Mutating a minibinder against a Bradyrhizobium MarR family regulator

A valine on a β-strand is the landmark of this site on the target, a MarR family transcriptional regulator from Bradyrhizobium. Charged helices flank it, and a 65-residue helical minibinder is modelled across it. All structures here are computed, and each effect reflects a model's assessment of the interface rather than a measurement.

Target: MSKSASAGAQRDAAKQESEIGLGELENHLGYFLRRLQHWVFRDANAALAAVDLDVILYSILETIAANPGTTQIAVAGALGIERARMVALLDGLQDAGLIVRARSEQDRRAHALGLTPRGRIILKKANALVAAHEKRVARRLGVDNYRRALAALSQFETG

Starting binder: SNMYELYELYKKNPEKGYKEAKRRLAKLLKDAKEGKISPDSKEFKRQHRFLKDIIAEYEKYKKNQ

Mutations are always in the binder. Each design is built on and compared with the working design, the best so far.

1. With Phe50→Tyr, predicted affinity falls sharply. Phe50, in helix 3, rests against the target's Val100 and Thr116, whereas the variant has no reliable placement. The added hydroxyl may be hard to fit or to satisfy in this largely nonpolar spot.

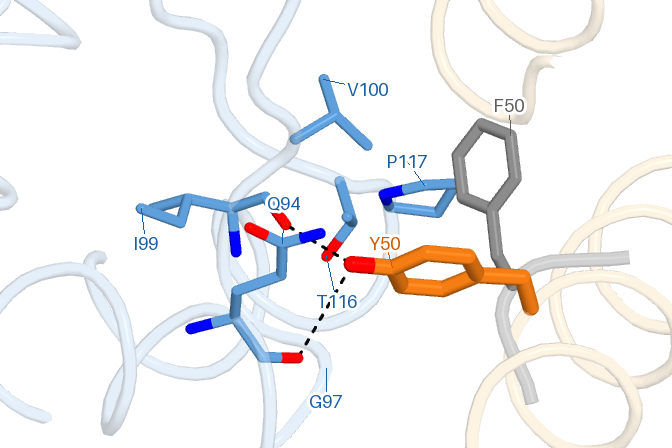
Phe50→Tyr near target Val100 and Thr116, with the old side chain gray, the new one orange and target residues blue. Throughout, dashed lines are the polar contacts of just the one model drawn; some don't hold up in repeat predictions, and the text doesn't count them.

2. Glu8→Leu with Arg49→Leu comes out far ahead in the prediction and becomes the working design. Position 8, in helix 1, makes no consistent target contact either way. Arg49, in helix 3, hydrogen-bonds to the backbone of target Asp95 and Ala96 but lies against the like-charged Arg118; Leu49 instead packs on Gly97. Relief of repulsion plausibly helps, though neither mutation is tested alone.

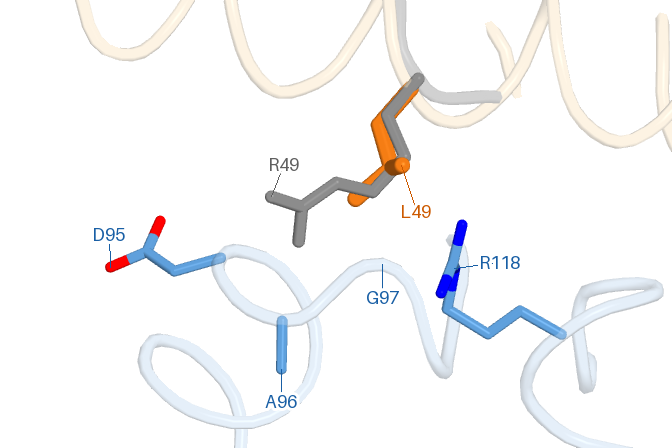
Arg49→Leu with target Asp95, Ala96, Gly97 and Arg118.

3. Arg46→Tyr with Ile54→Val, both in helix 3, lowers predicted affinity greatly. Tyr46 keeps contact with target Gln94 and reaches Val100, but forfeits arginine's salt bridge to Asp95. The smaller Val54 still meets target Pro117. Lost charge pairing, thinner packing or both could be responsible.

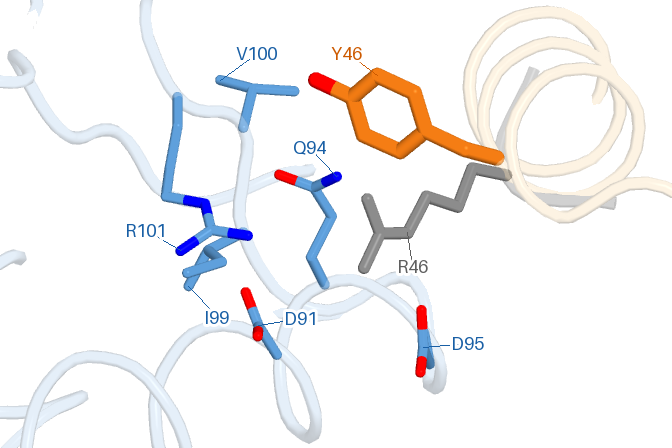
Arg46→Tyr with target Asp91, Gln94, Asp95, Val100 and Arg101.

4. Arg46→Gln comes out behind in the prediction. A hydrogen bond replaces the salt bridge to target Asp95, packing on Gln94 disappears, and the binder's Leu49 loses touch with Gly97. Arginine's reach and charge appear to outweigh its unfavorable proximity to target Arg101.

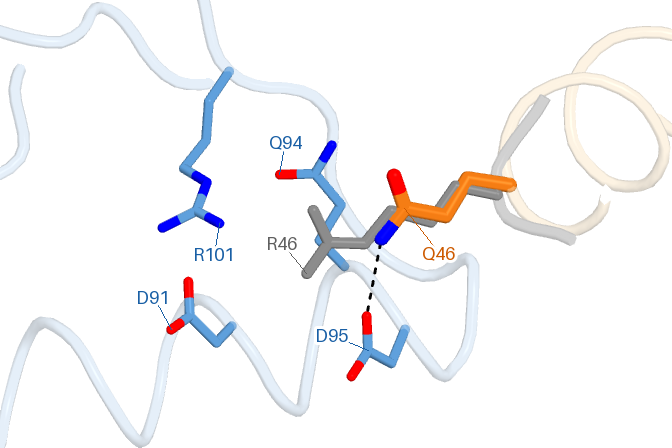
Arg46→Gln with target Asp91, Gln94, Asp95 and Arg101.

5. Tyr4→His brings a large fall in predicted affinity. Tyr4, in helix 1, spreads over target Val100, Arg101, Ala102, Ala112 and Leu113. With histidine the model cannot settle on a binding arrangement, perhaps because the smaller, more polar ring covers this surface poorly.

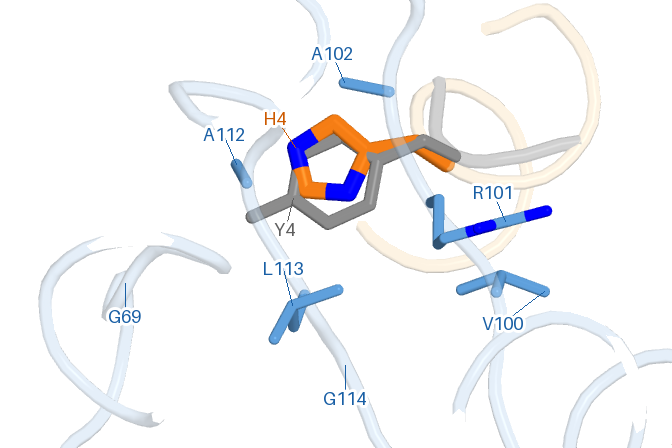
Tyr4→His laid onto the earlier design's pose, with target Val100, Arg101, Ala102, Ala112 and Leu113.

6. Tyr10→Phe with Glu57→Met finishes far behind in the prediction. Tyr10, in helix 1, only grazes target Pro117 and Arg120, while Glu57, in helix 3, packs on the former and forms a salt bridge with the latter. Both mutations strip polar groups from beside this arginine, but the variant's placement is uncertain and their effects cannot be separated.

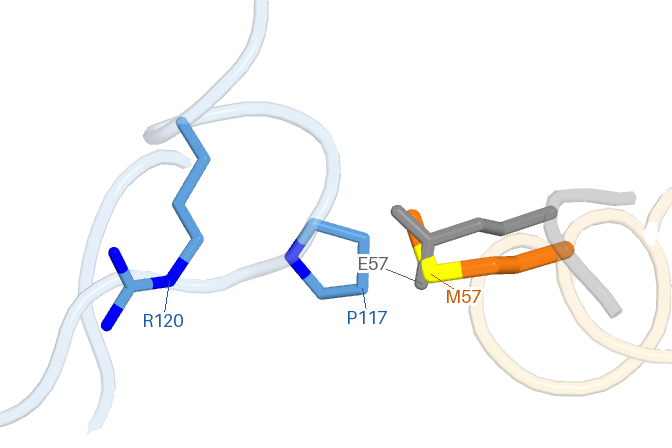
Glu57→Met with target Pro117 and Arg120.

7. Predicted affinity rises with Glu57→Asp, which is carried forward. The shorter acid stays on target Pro117 but gives up the Arg120 salt bridge, so that bridge is evidently dispensable. Meanwhile the binder's Asp53 trades its salt bridge with target Arg118 for a hydrogen bond to that residue's backbone. Helix 3 may seat better as a result.

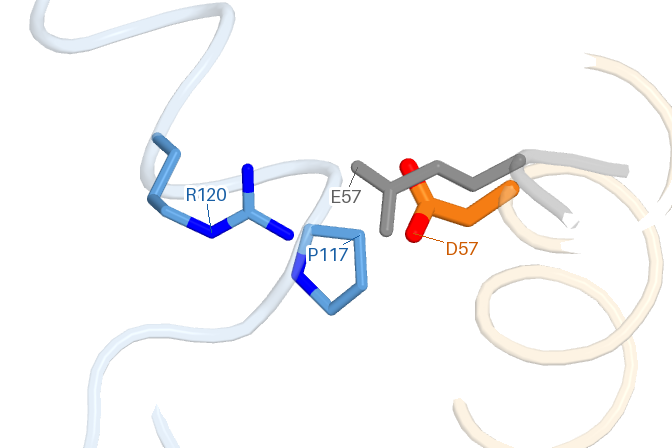
Glu57→Asp with target Pro117 and Arg120.

8. Tyr4→Val with Lys42→Leu sends predicted affinity steeply down, leaving no dependable model of the complex. Valine is too small to reproduce tyrosine's broad coverage of the target surface around Val100. Leucine, in helix 3, cannot replace lysine's salt bridge to target Asp95. Either loss could matter.

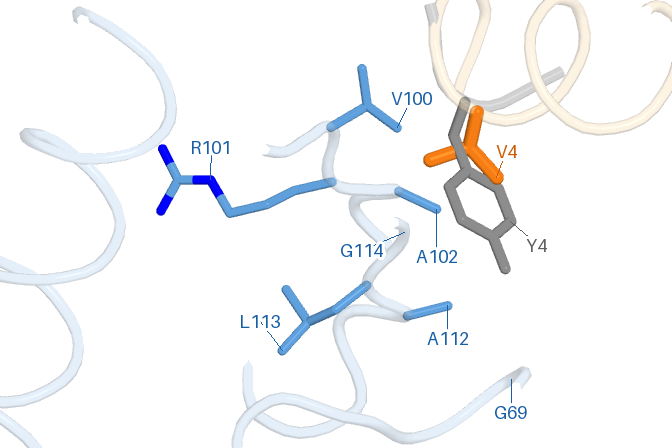
Tyr4→Val laid onto the earlier design's pose, with target Val100, Arg101, Ala102, Ala112 and Leu113.

9. Glu5→Asp with Lys11→Gln, both in helix 1, comes out ahead in the prediction, and the working design takes on the pair. Neither original residue contacts the target consistently, nor does Asp5, and Gln11 merely brushes target Arg120. Removing a positive charge near that arginine may help, but the contacts explain little.

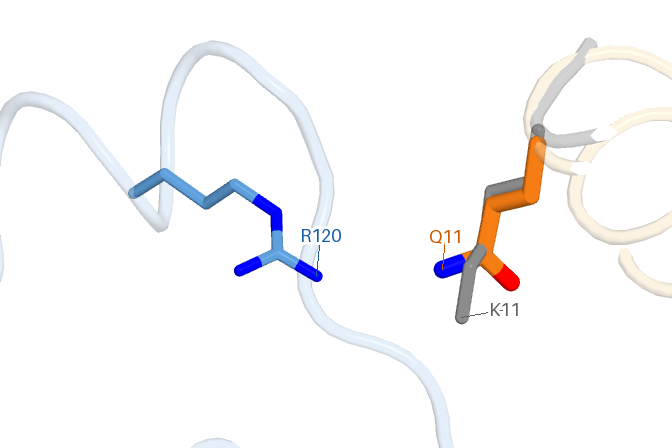
Lys11→Gln with target Arg120.

10. Asn2→Gly leaves predicted affinity about level and is not kept. Asn2, in the N-terminal loop, skims target Arg101, Ala102 and Arg103. Glycine loses even this light contact, which suggests it contributes little.

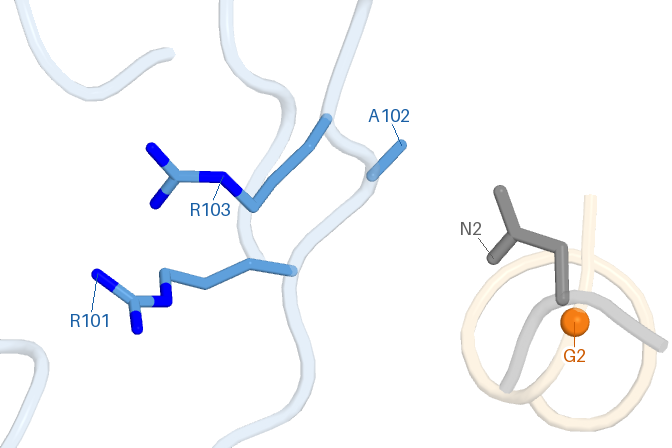
Asn2→Gly with target Arg101, Ala102 and Arg103.

11. Under Leu49→Trp with Ile54→Met, predicted affinity falls a long way. The original side chains sit against target Gly97 and Pro117, respectively, and the variant cannot be positioned with confidence. Tryptophan may be too bulky so near the target backbone, or flexible methionine may fit the proline less well than branched isoleucine.

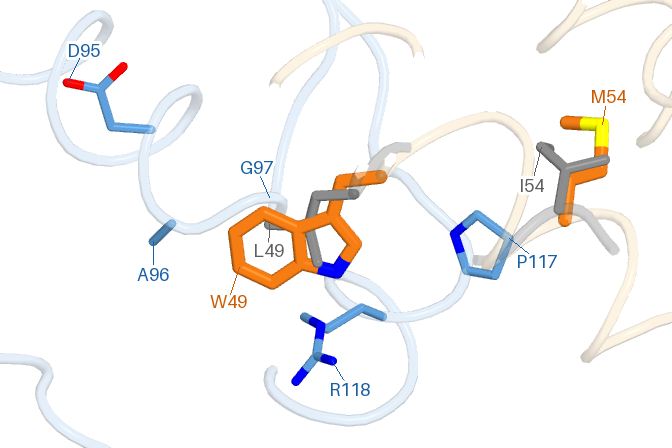
Leu49→Trp and Ile54→Met with target Gly97, Pro117 and Arg118.

12. The prediction puts Lys42→Tyr with Asp53→Leu far behind, and the binding arrangement is unresolved. Tyrosine lacks the charge that pairs Lys42 with target Asp95. Leucine might pack on Pro117 and Arg118 as Asp53 does, but its side chain cannot hydrogen-bond to the Arg118 backbone. The share of each loss is unknown.

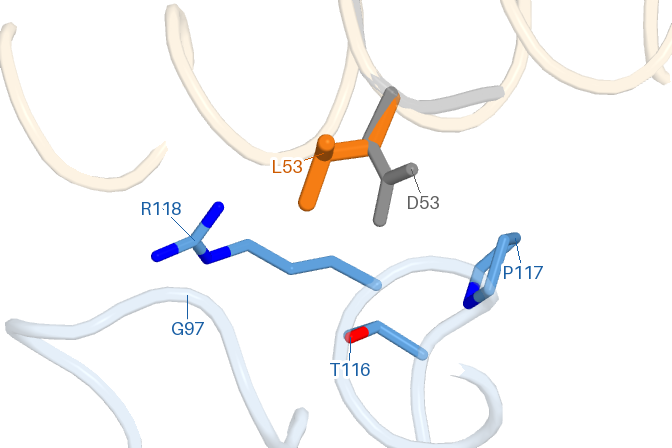
Asp53→Leu laid onto the earlier design's pose, with target Gly97, Thr116, Pro117 and Arg118.

13. Tyr4→His with Arg46→Gln cuts predicted affinity heavily. In the working design, Tyr4 still covers the surface around target Val100, and Arg46 now forms salt bridges with both Asp91 and Asp95. The variant has no trustworthy placement, consistent with the setback each mutation produces alone in designs 4 and 5.

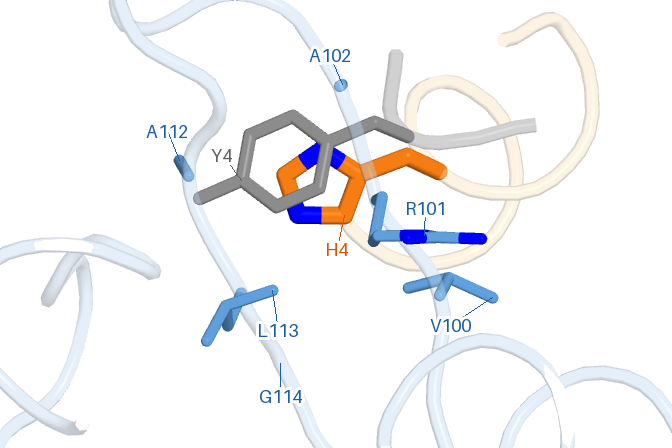
Tyr4→His with target Val100, Arg101, Ala102, Ala112 and Leu113.

14. Asn2→Asp roughly ties in the prediction, so asparagine stays. Aspartate gains a hydrogen bond to the backbone of target Arg103. At a probably mobile chain end, such a bond may offer little over contact with water.

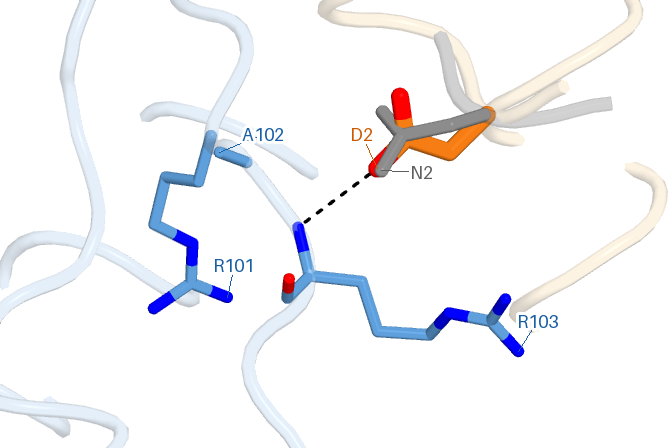
Asn2→Asp with target Arg101, Ala102 and Arg103.

15. Predicted affinity falls far with Tyr4→Ile. Isoleucine retains target Val100, Arg101 and Ala102 but misses Ala112 and Leu113, and new packing of the binder's Met3 on Val100 does not compensate. Together with the histidine result, this suggests that neither a ring nor hydrophobicity suffices without tyrosine's reach.

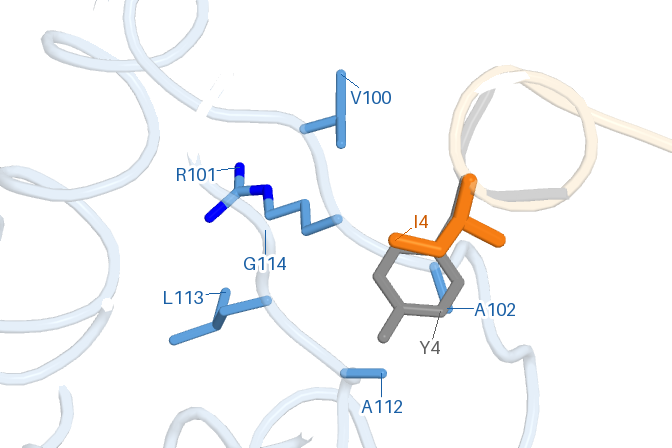
Tyr4→Ile with target Val100, Arg101, Ala102, Ala112 and Leu113.

16. Asp53→Trp with Asp57→Phe trails by a wide margin in the prediction. Both aspartates lie against target Pro117, and Asp53 also hydrogen-bonds to the Arg118 backbone. The model finds no convincing fit for the variant. Large rings may crowd the proline, and they remove negative charge from an arginine-rich region.

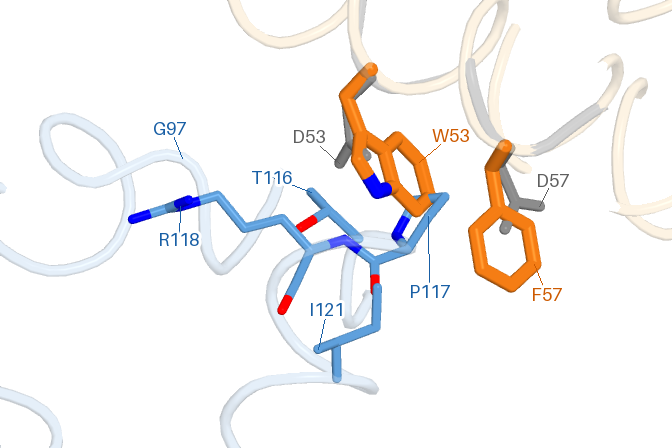
Asp53→Trp and Asp57→Phe laid onto the earlier design's pose, with target Thr116, Pro117 and Arg118.

17. Met3→Tyr with Leu49→Asp produces a steep fall in predicted affinity and an ill-defined complex. Met3, in helix 1, lightly touches target Gln94 and Val100, where a rigid ring might intrude. Aspartate puts a charge where Leu49 covers target Gly97, close to backbone carbonyls and Asp95. Either change could be at fault.

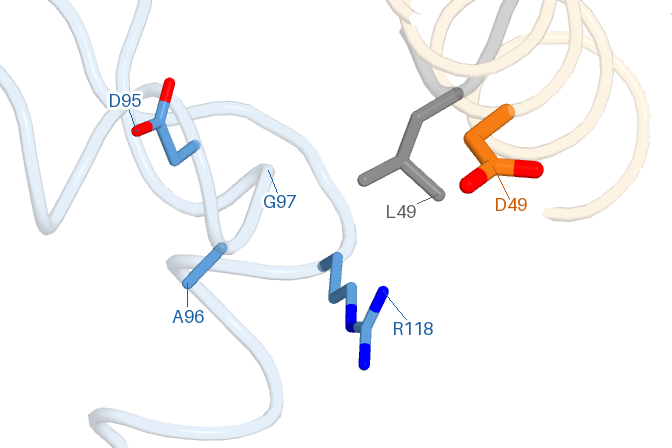
Leu49→Asp with target Asp95, Ala96, Gly97 and Arg118.

Design 9 is the best overall, far ahead of the starting binder in the prediction and with a confidently modelled interface. It carries Glu5→Asp, Glu8→Leu, Lys11→Gln, Arg49→Leu and Glu57→Asp.

Final binder: SNMYDLYLLYQKNPEKGYKEAKRRLAKLLKDAKEGKISPDSKEFKRQHLFLKDIIADYEKYKKNQ

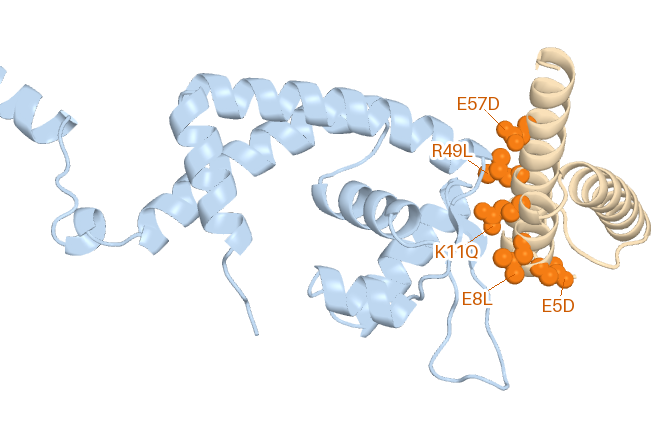
The whole final complex, with the target pale blue, the binder pale orange and side chains that differ from the start as orange spheres.

The predictions favor aromatic cover around target Val100. Binder position 4 prefers tyrosine, long enough to reach Ala112 and Leu113, over histidine or isoleucine, and position 50 prefers phenylalanine without an added hydroxyl. Tyr7 also packs here, on Val100 and Gly114, but is never varied. Facing target Asp91 and Asp95, the predictions favor arginine at position 46, with Lys42 supplying further positive charge.

Along target Gly97, Pro117 and Arg118, the favored side chains are modest in size: leucine at 49, isoleucine at 54, and aspartate at 53 and 57. Of these, only Asp57 is supported by a single mutation; the evidence at 42, 49, 53 and 54 comes from pairs. The predictions argue against neutralizing position 46 and, more tentatively, against bulky rings along this stretch or a charge at 49. They are indifferent to the changes tried at position 2.